# Editing an antibody Fv against PemK

The target is the growth inhibitor PemK from Sphingomonas: MTDFRPGALARVPFPYVDKNRLSHRPAVVVAVVPDGPEGPLLWVLMVTSAENPRWPGDIDVIDNHAAVGLPAPSLIRTAKIATVAARDAEWRGDIGPDLWAAVCERLGRHAQAWQSA

The starting binder is an antibody Fv: VH: EVQLQESGPSLVKPSQTLSLTCSVTGDASIIKFLSWIRKFPGNKLEYMGYIGKDGSTYYHPSLKSRISITRDTSKNQHYLQLSSVTTEDTATYYCANLSLDYWGEGTLVTVSA VL: DIVLTQSPATLSVTPGDSVSLSCRASQSIDDDLHWYQQKSHESPRLLIKYAFELESGIPSRFSGSGSGTDFTLSINSVETEDFGMYFCQQSYTLPFTFGGGTKLEIK

Co-folded model of the target and the binder:
Amino acid sequence: MTDFRPGALARVPFPYVDKNRLSHRPAVVVAVVPDGPEGPLLWVLMVTSAENPRWPGDIDVIDNHAAVGLPAPSLIRTAKIATVAARDAEWRGDIGPDLWAAVCERLGRHAQAWQSA
Amino acid sequence: EVQLQESGPSLVKPSQTLSLTCSVTGDASIIKFLSWIRKFPGNKLEYMGYIGKDGSTYYHPSLKSRISITRDTSKNQHYLQLSSVTTEDTATYYCANLSLDYWGEGTLVTVSA
Amino acid sequence: DIVLTQSPATLSVTPGDSVSLSCRASQSIDDDLHWYQQKSHESPRLLIKYAFELESGIPSRFSGSGSGTDFTLSINSVETEDFGMYFCQQSYTLPFTFGGGTKLEIK
Repeated sequence: MTDFRPGALARVPFPYVDKNRLSHRPAVVVAVVPDGPEGPLLWVLMVTSAENPRWPGDIDVIDNHAAVGLPAPSLIRTAKIATVAARDAEWRGDIGPDLWAAVCERLGRHAQAWQSA
Repeated sequence: EVQLQESGPSLVKPSQTLSLTCSVTGDASIIKFLSWIRKFPGNKLEYMGYIGKDGSTYYHPSLKSRISITRDTSKNQHYLQLSSVTTEDTATYYCANLSLDYWGEGTLVTVSA
Repeated sequence: DIVLTQSPATLSVTPGDSVSLSCRASQSIDDDLHWYQQKSHESPRLLIKYAFELESGIPSRFSGSGSGTDFTLSINSVETEDFGMYFCQQSYTLPFTFGGGTKLEIK
């Protein structure tokens, strides 16, 4: 059973470019696409350590990381989107309304070119 | 490139407060979170907690009533205070970053009457 | 807290031998397991992060494997500089915890 909704935090497979191996990383679900060839697909934003250099659009998860299911201070990297199969993801929590609102605002900025058409 | 160096007294009496400093030199921007770890006699390692650049902290639950981690941003220094120490707090104390890939040299603190 | 159990406590080997060190977690920690070396009078040195990612500057004779609860650090053809303590550490949940260590010693 998948409990995925936009705003869910999950651990998802992510290919390791320099190692050619799959690692599991935290990610925020932003959409559930039900029509995938082997079941639902998730559009996800990758989550990384707060120690990493910041990218434009990163959202801090510093004080509330444990409450949303993250073991350490983290960044929601809104510029780093991926598609994964829901069957390959494991639910870990929910980022909550404040972080979700911040995600939505950042995604709107990334999509401005679509809106100007 | 960054260097971490612990300093402070090597001997502390029971019931006193253990106070240590971690100095960060070189590219201090690499150290966004500063952790304290201690290694007991017998090679047991314990993660004690961290402080972030924004002042946010985490403390190990067993230490929560006795531990304080603080920082001075103008000096690139971080501080550990552990109150009400006993001989069971004898250990080598290390500072490190959050990911534990940069470590200080460690400083032995003995708690003895 | 997540308990990491390392075995064996001590490995006595001759340089050139290949060895495997075990770390077992009390619950699944996915691949959030890291390996450290600590030689006498030195600080811990990160060898492997996330079960299998070799840290920059670490010789390729070191490798890691496993996921979930069972993890292995392997050293192909041990060199004299490899003797010392090895610790595993989990970053799956706070507090981060360490294994009790494996001592790799000559002979």

Binder residues carry H: or L: for the heavy or light chain, each numbered sequentially. Residues without a prefix, including the histidines H24 and H65, belong to PemK.

The heavy chain meets the target loops bearing A50, E51, N52 and P73, along with H65 on a helix. The light chain covers strands that display R11, H24, R25, E90 and R92, and reaches the loop residues Y16 and R21. All structures and binding changes described here are computational predictions, not experimental observations.

## The heavy chain around D63 and P73

In round 1, H:D54E/H:S56N leaves predicted binding about the same. In CDR-H2, H:D54 sits near the like-charged D63, whereas the glutamate makes no lasting contact. H:N56 rests against I62, which the serine only grazes. These apparent gains bring no clear benefit, and the starting design is kept.

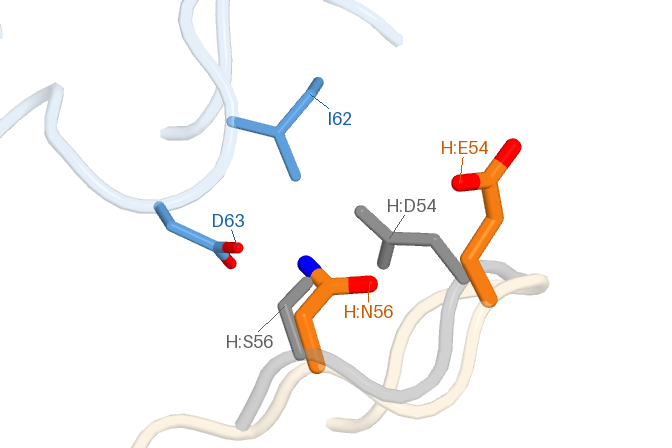
H:D54E/H:S56N beside I62 and D63, with old side chains in gray, new ones in orange and target residues in blue. Each close-up shows one of several predicted models, with close polar atoms joined by dashes; the text follows the consensus of the predictions, so the two can differ.

Round 2, H:Y50V/L:T93F, is predicted to weaken binding greatly. H:Y50 hydrogen-bonds to H65 and lies against P73, while L:T93 just brushes P71. The variant cannot be placed reliably on PemK. Valine may be too short to cover P73, or phenylalanine may crowd P71. Both edits are dropped.

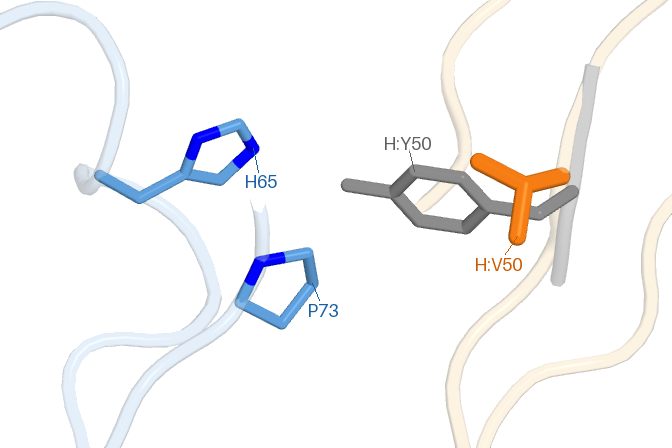
H:Y50V near H65 and P73, with the variant overlaid on the earlier design's pose.

H:L98T, in round 3, is computed to be strongly unfavorable and is discarded. This CDR-H3 leucine touches E51 and P73, and its backbone hydrogen-bonds to E51. With threonine, no dependable complex emerges. A short, polar, beta-branched side chain probably fills the space between the two target loops poorly.

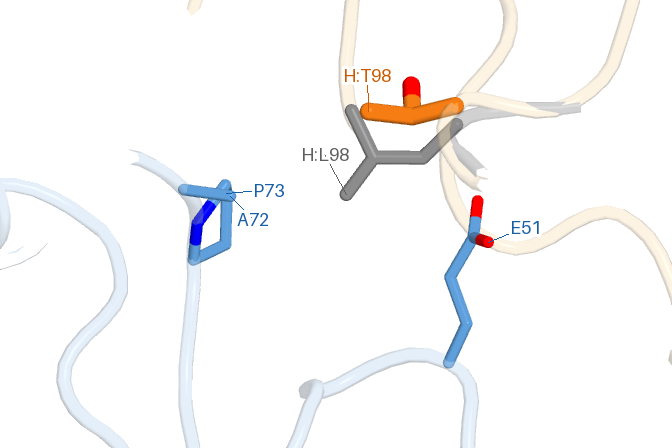
H:L98T with E51, A72 and P73.

## The light chain along R11, H24 and P71

With L:D30M in round 4, the Fv is predicted to bind more tightly. The CDR-L1 aspartate forms salt bridges with R11 and R92 but lies close to the acidic E90. Methionine gives up those bridges and settles across R11, H24 and E90. Elsewhere, H:D101 is no longer close to E51. Exposed salt bridges compete with water, so broader packing may be worth more here. This becomes the best design so far.

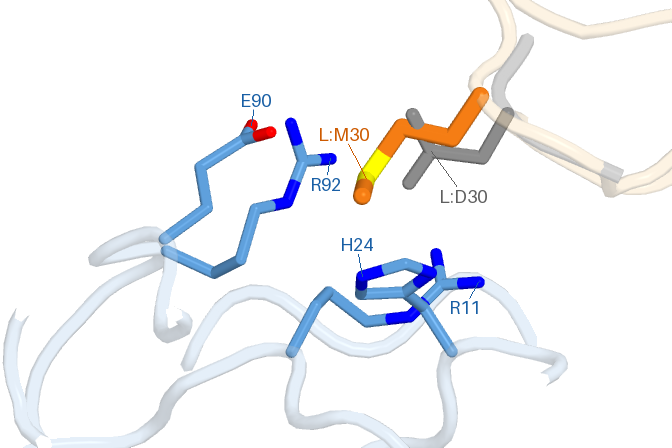
L:D30M among R11, H24, E90 and R92.

Round 5 tries L:L94P, which is computed to be roughly neutral. Leucine and proline both contact P71 from CDR-L3. L:F96 gains contact with P71, while L:F52 and L:E53 lose their packing against Y16, so the changes may cancel. The edit is not kept from this round.

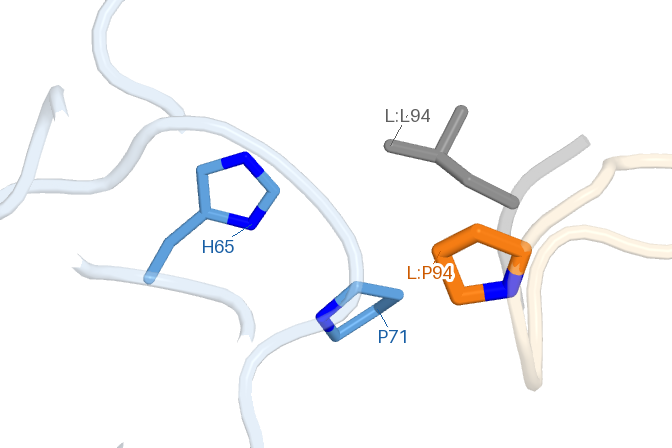
L:L94P near H65 and P71.

For H:D54S/L:D31Y, round 6 predicts much weaker binding. Beforehand, L:D31 touches S23 and hydrogen-bonds to the backbone of H24, and H:D54 lies near D63. Afterward, the binding geometry is uncertain. A bulky ring may not fit against that strand, although the serine could also contribute. Neither edit is retained.

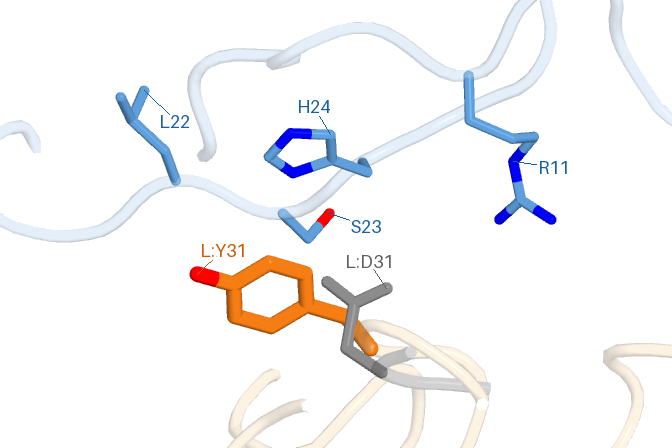
L:D31Y with R11, L22, S23 and H24.

L:D32S is computed to be unfavorable in round 7. The aspartate's salt bridge with R11 becomes a hydrogen bond from a neutral serine. Charge pairing thus seems to be valuable here, even though it is dispensable two residues away at L:30. L:D32 stays.

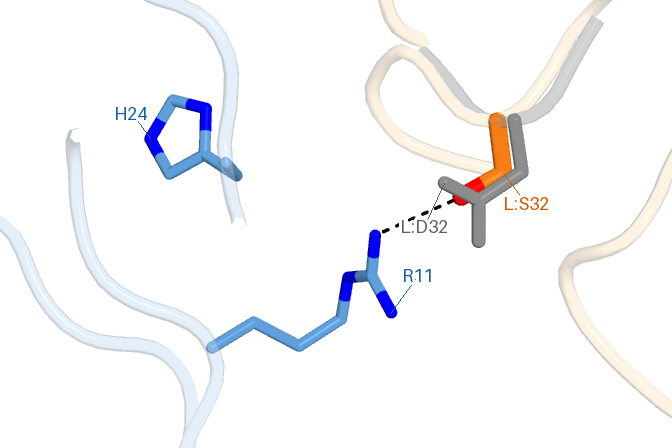
L:D32S beside R11 and H24.

Round 8 brings H:F33Y/L:D31E, with little change in predicted binding. Tyrosine covers A50 and P73 just as phenylalanine does. Glutamate preserves the contacts with S23 and the H24 backbone and adds another hydrogen bond to H24. Both edits conserve the original chemistry, which probably explains why the pair is tolerated. The round 4 design stands.

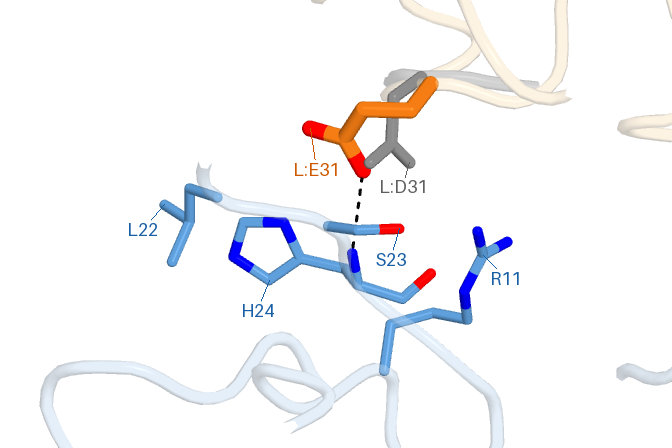
L:D31E with R11, L22, S23 and H24.

The round 9 variant, L:D31L/L:Y92Q, is predicted to bind far more weakly and is set aside. It has no trustworthy structure, leaving only the old contacts as clues. Leucine's side chain cannot reproduce the hydrogen bond from L:D31 to the H24 backbone. Glutamine lacks the ring of L:Y92, a residue that both lies against R92 and hydrogen-bonds to it. Either loss could be responsible.

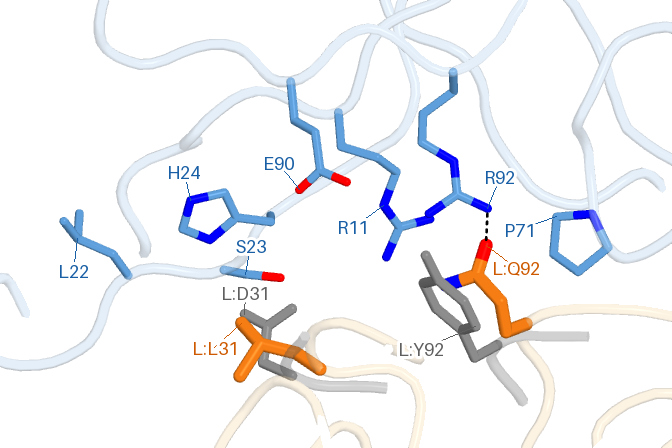
L:D31L/L:Y92Q with R11, L22, S23, H24, P71, E90 and R92.

## The Y16 edge and the E51 loop

In round 10, H:D101S/L:E53Q is predicted to strengthen binding. In CDR-L2, the glutamine keeps the contact with Y16 and exchanges a salt bridge to R25 for a hydrogen bond to S23, while L:D31 stops packing against S23. Neither residue at H:101 holds a steady target contact.

The contacts do not readily explain the gain. Removing two negative charges may make it easier to shed water on binding, but neither edit is tested alone. Both join L:D30M in the best design so far.

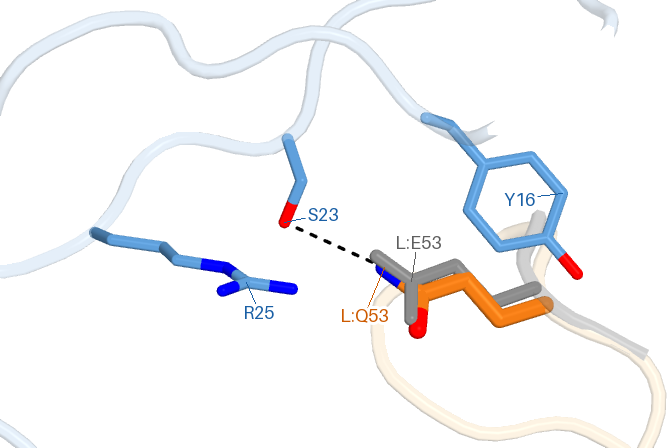
L:E53Q with Y16, S23 and R25.

H:K32Q makes no appreciable difference to computed binding in round 11. Lysine and glutamine both lean on E51 from CDR-H1, and the lysine forms no salt bridge with it, so its charge seems to matter little. The lysine remains.

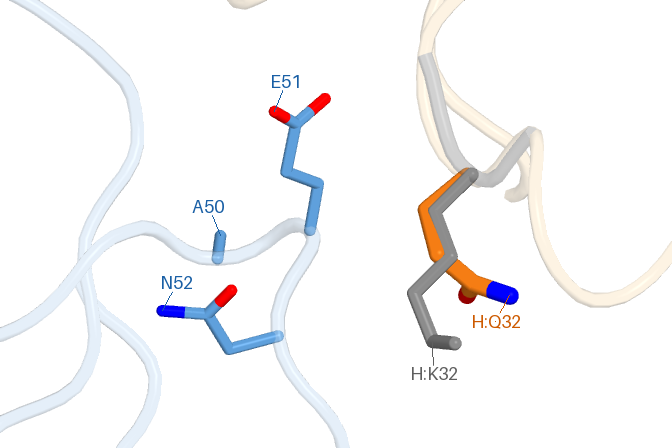
H:K32Q beside A50, E51 and N52.

Round 12 combines H:L98M/L:L94P and is computed to be favorable. Methionine retains the leucine's contacts with E51 and P73, including the backbone hydrogen bond, and also reaches A72. Proline sits against P71, where L:L94 by now only skims H65 and P71. H:Y50 loses its hydrogen bond to H65.

The gain plausibly comes from fuller coverage of P71, A72 and P73. Proline's neutral result in round 5 points toward methionine, but the background has changed and the two may cooperate. The best design so far now carries both.

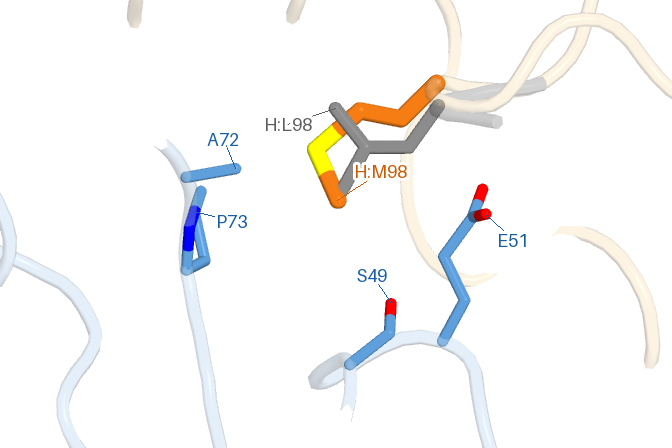
H:L98M with S49, E51, A72 and P73.

H:N97I/L:F52D, in round 13, is predicted to weaken binding sharply. H:N97 touches and hydrogen-bonds to E51, and L:F52 spreads over Y16, R21, L22 and S23. No convincing bound arrangement is found for the variant. Isoleucine removes a side-chain hydrogen-bond donor and aspartate removes a broad aromatic surface, so either could be costly. The pair is dropped.

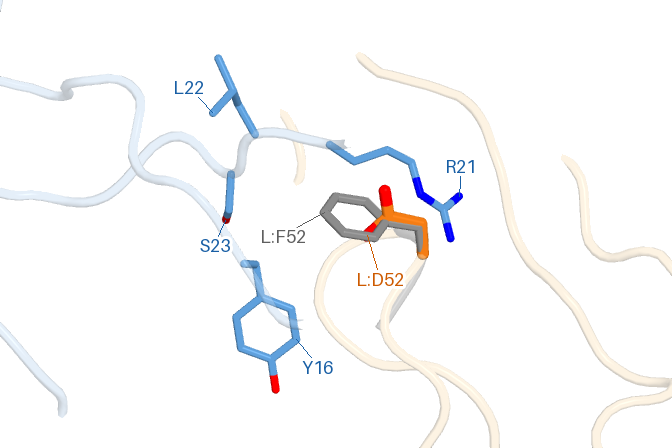
L:F52D near Y16, R21, L22 and S23, with the variant superimposed on the earlier design's pose.

## Side chains facing R11 and P73

Round 14's edit, L:M30E, is computed to be unfavorable. Glutamate contacts R11 and forms a salt bridge with it, but loses methionine's packing against H24 and E90. Both acids tried here fare worse than methionine, suggesting that covering this mixed-charge patch matters more than pairing with its arginine. Methionine stays.

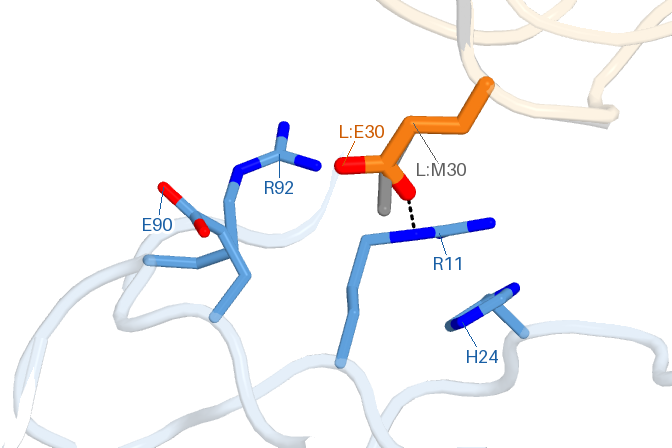
L:M30E among R11, H24, E90 and R92.

With H:F33G in round 15, the Fv is predicted to bind much more weakly, and the edit is discarded. The phenylalanine ring covers A50 and P73, and without it the Fv has no well-defined placement. Glycine probably leaves a gap and may loosen CDR-H1. That reading fits round 8, where tyrosine preserves the ring and is tolerated.

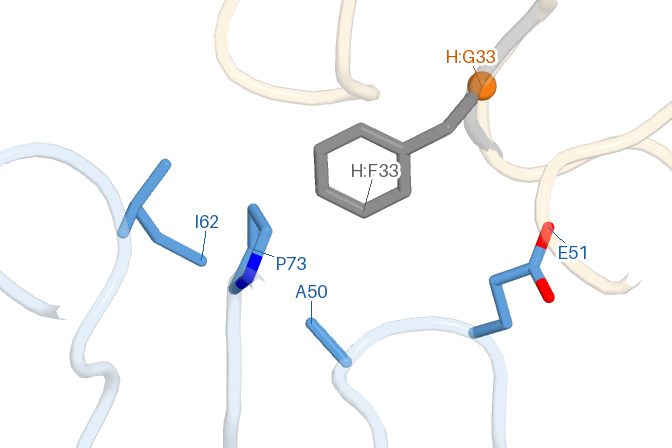
H:F33G near A50, E51, I62 and P73, with the variant overlaid on the earlier design's pose.

In round 16, H:M98L/L:P94V is predicted to weaken binding. Leucine gives up A72, while valine still touches P71. Elsewhere, H:K32 gains hydrogen bonds to the backbone of E51 and N52, and H:Y50 regains its bond to H65. Against that, H:N97 loses packing with E51, L:F52 loses S23, and L:D31 loses a hydrogen bond to H24. The result is consistent with a role for A72, though it does not separate the edits. Neither is kept.

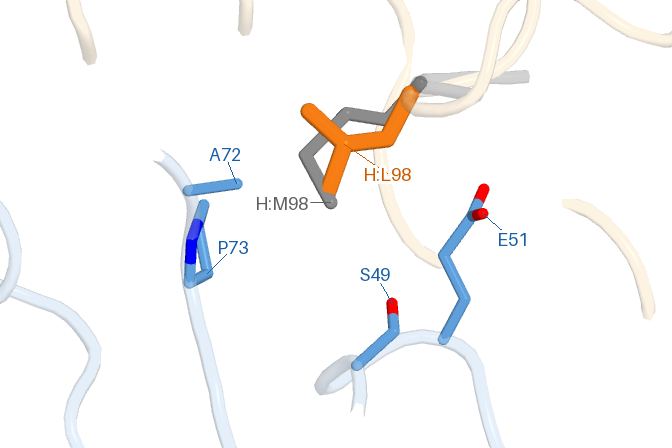
H:M98L with S49, E51, A72 and P73.

## The whole interface

The best design overall comes from round 12. It carries H:L98M/H:D101S/L:D30M/L:E53Q/L:L94P and is predicted to bind far more tightly than the starting Fv.

Its sequence is: VH: EVQLQESGPSLVKPSQTLSLTCSVTGDASIIKFLSWIRKFPGNKLEYMGYIGKDGSTYYHPSLKSRISITRDTSKNQHYLQLSSVTTEDTATYYCANMSLSYWGEGTLVTVSA VL: DIVLTQSPATLSVTPGDSVSLSCRASQSIMDDLHWYQQKSHESPRLLIKYAFQLESGIPSRFSGSGSGTDFTLSINSVETEDFGMYFCQQSYTPPFTFGGGTKLEIK

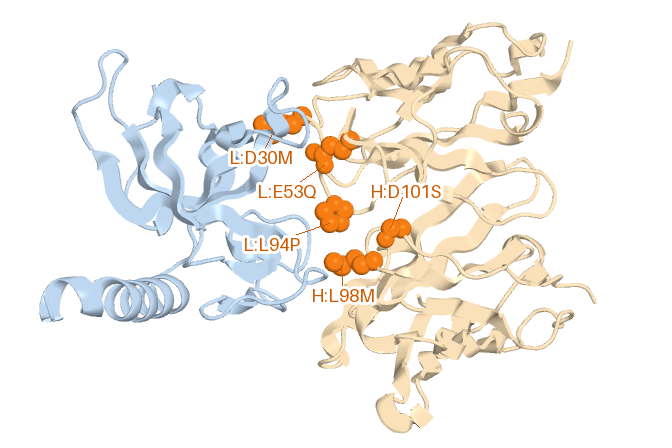
The final complex, with PemK in pale blue, the Fv in pale orange and side chains that differ from the start as orange spheres.

Between the E51 and P73 loops, the predictions favor an aromatic ring at H:33 and a long hydrophobic side chain at H:98, with methionine there and proline at L:94 the best pairing tried. Around R11, they favor methionine at L:30 for packing and aspartate at L:32 for a salt bridge. They disfavor glycine at H:33, threonine at H:98, an acid at L:30 and serine at L:32.

On the less specific evidence of paired edits, the predictions also favor neutral polar residues at H:101 and L:53, an acidic hydrogen-bond acceptor at L:31, a donor toward E51 at H:97, and keeping the rings of H:Y50, L:F52 and L:Y92. Overall, they favor a binder that covers PemK's surface closely and preserves its polar contacts with E51, H24 and R11, without placing an acid opposite every arginine.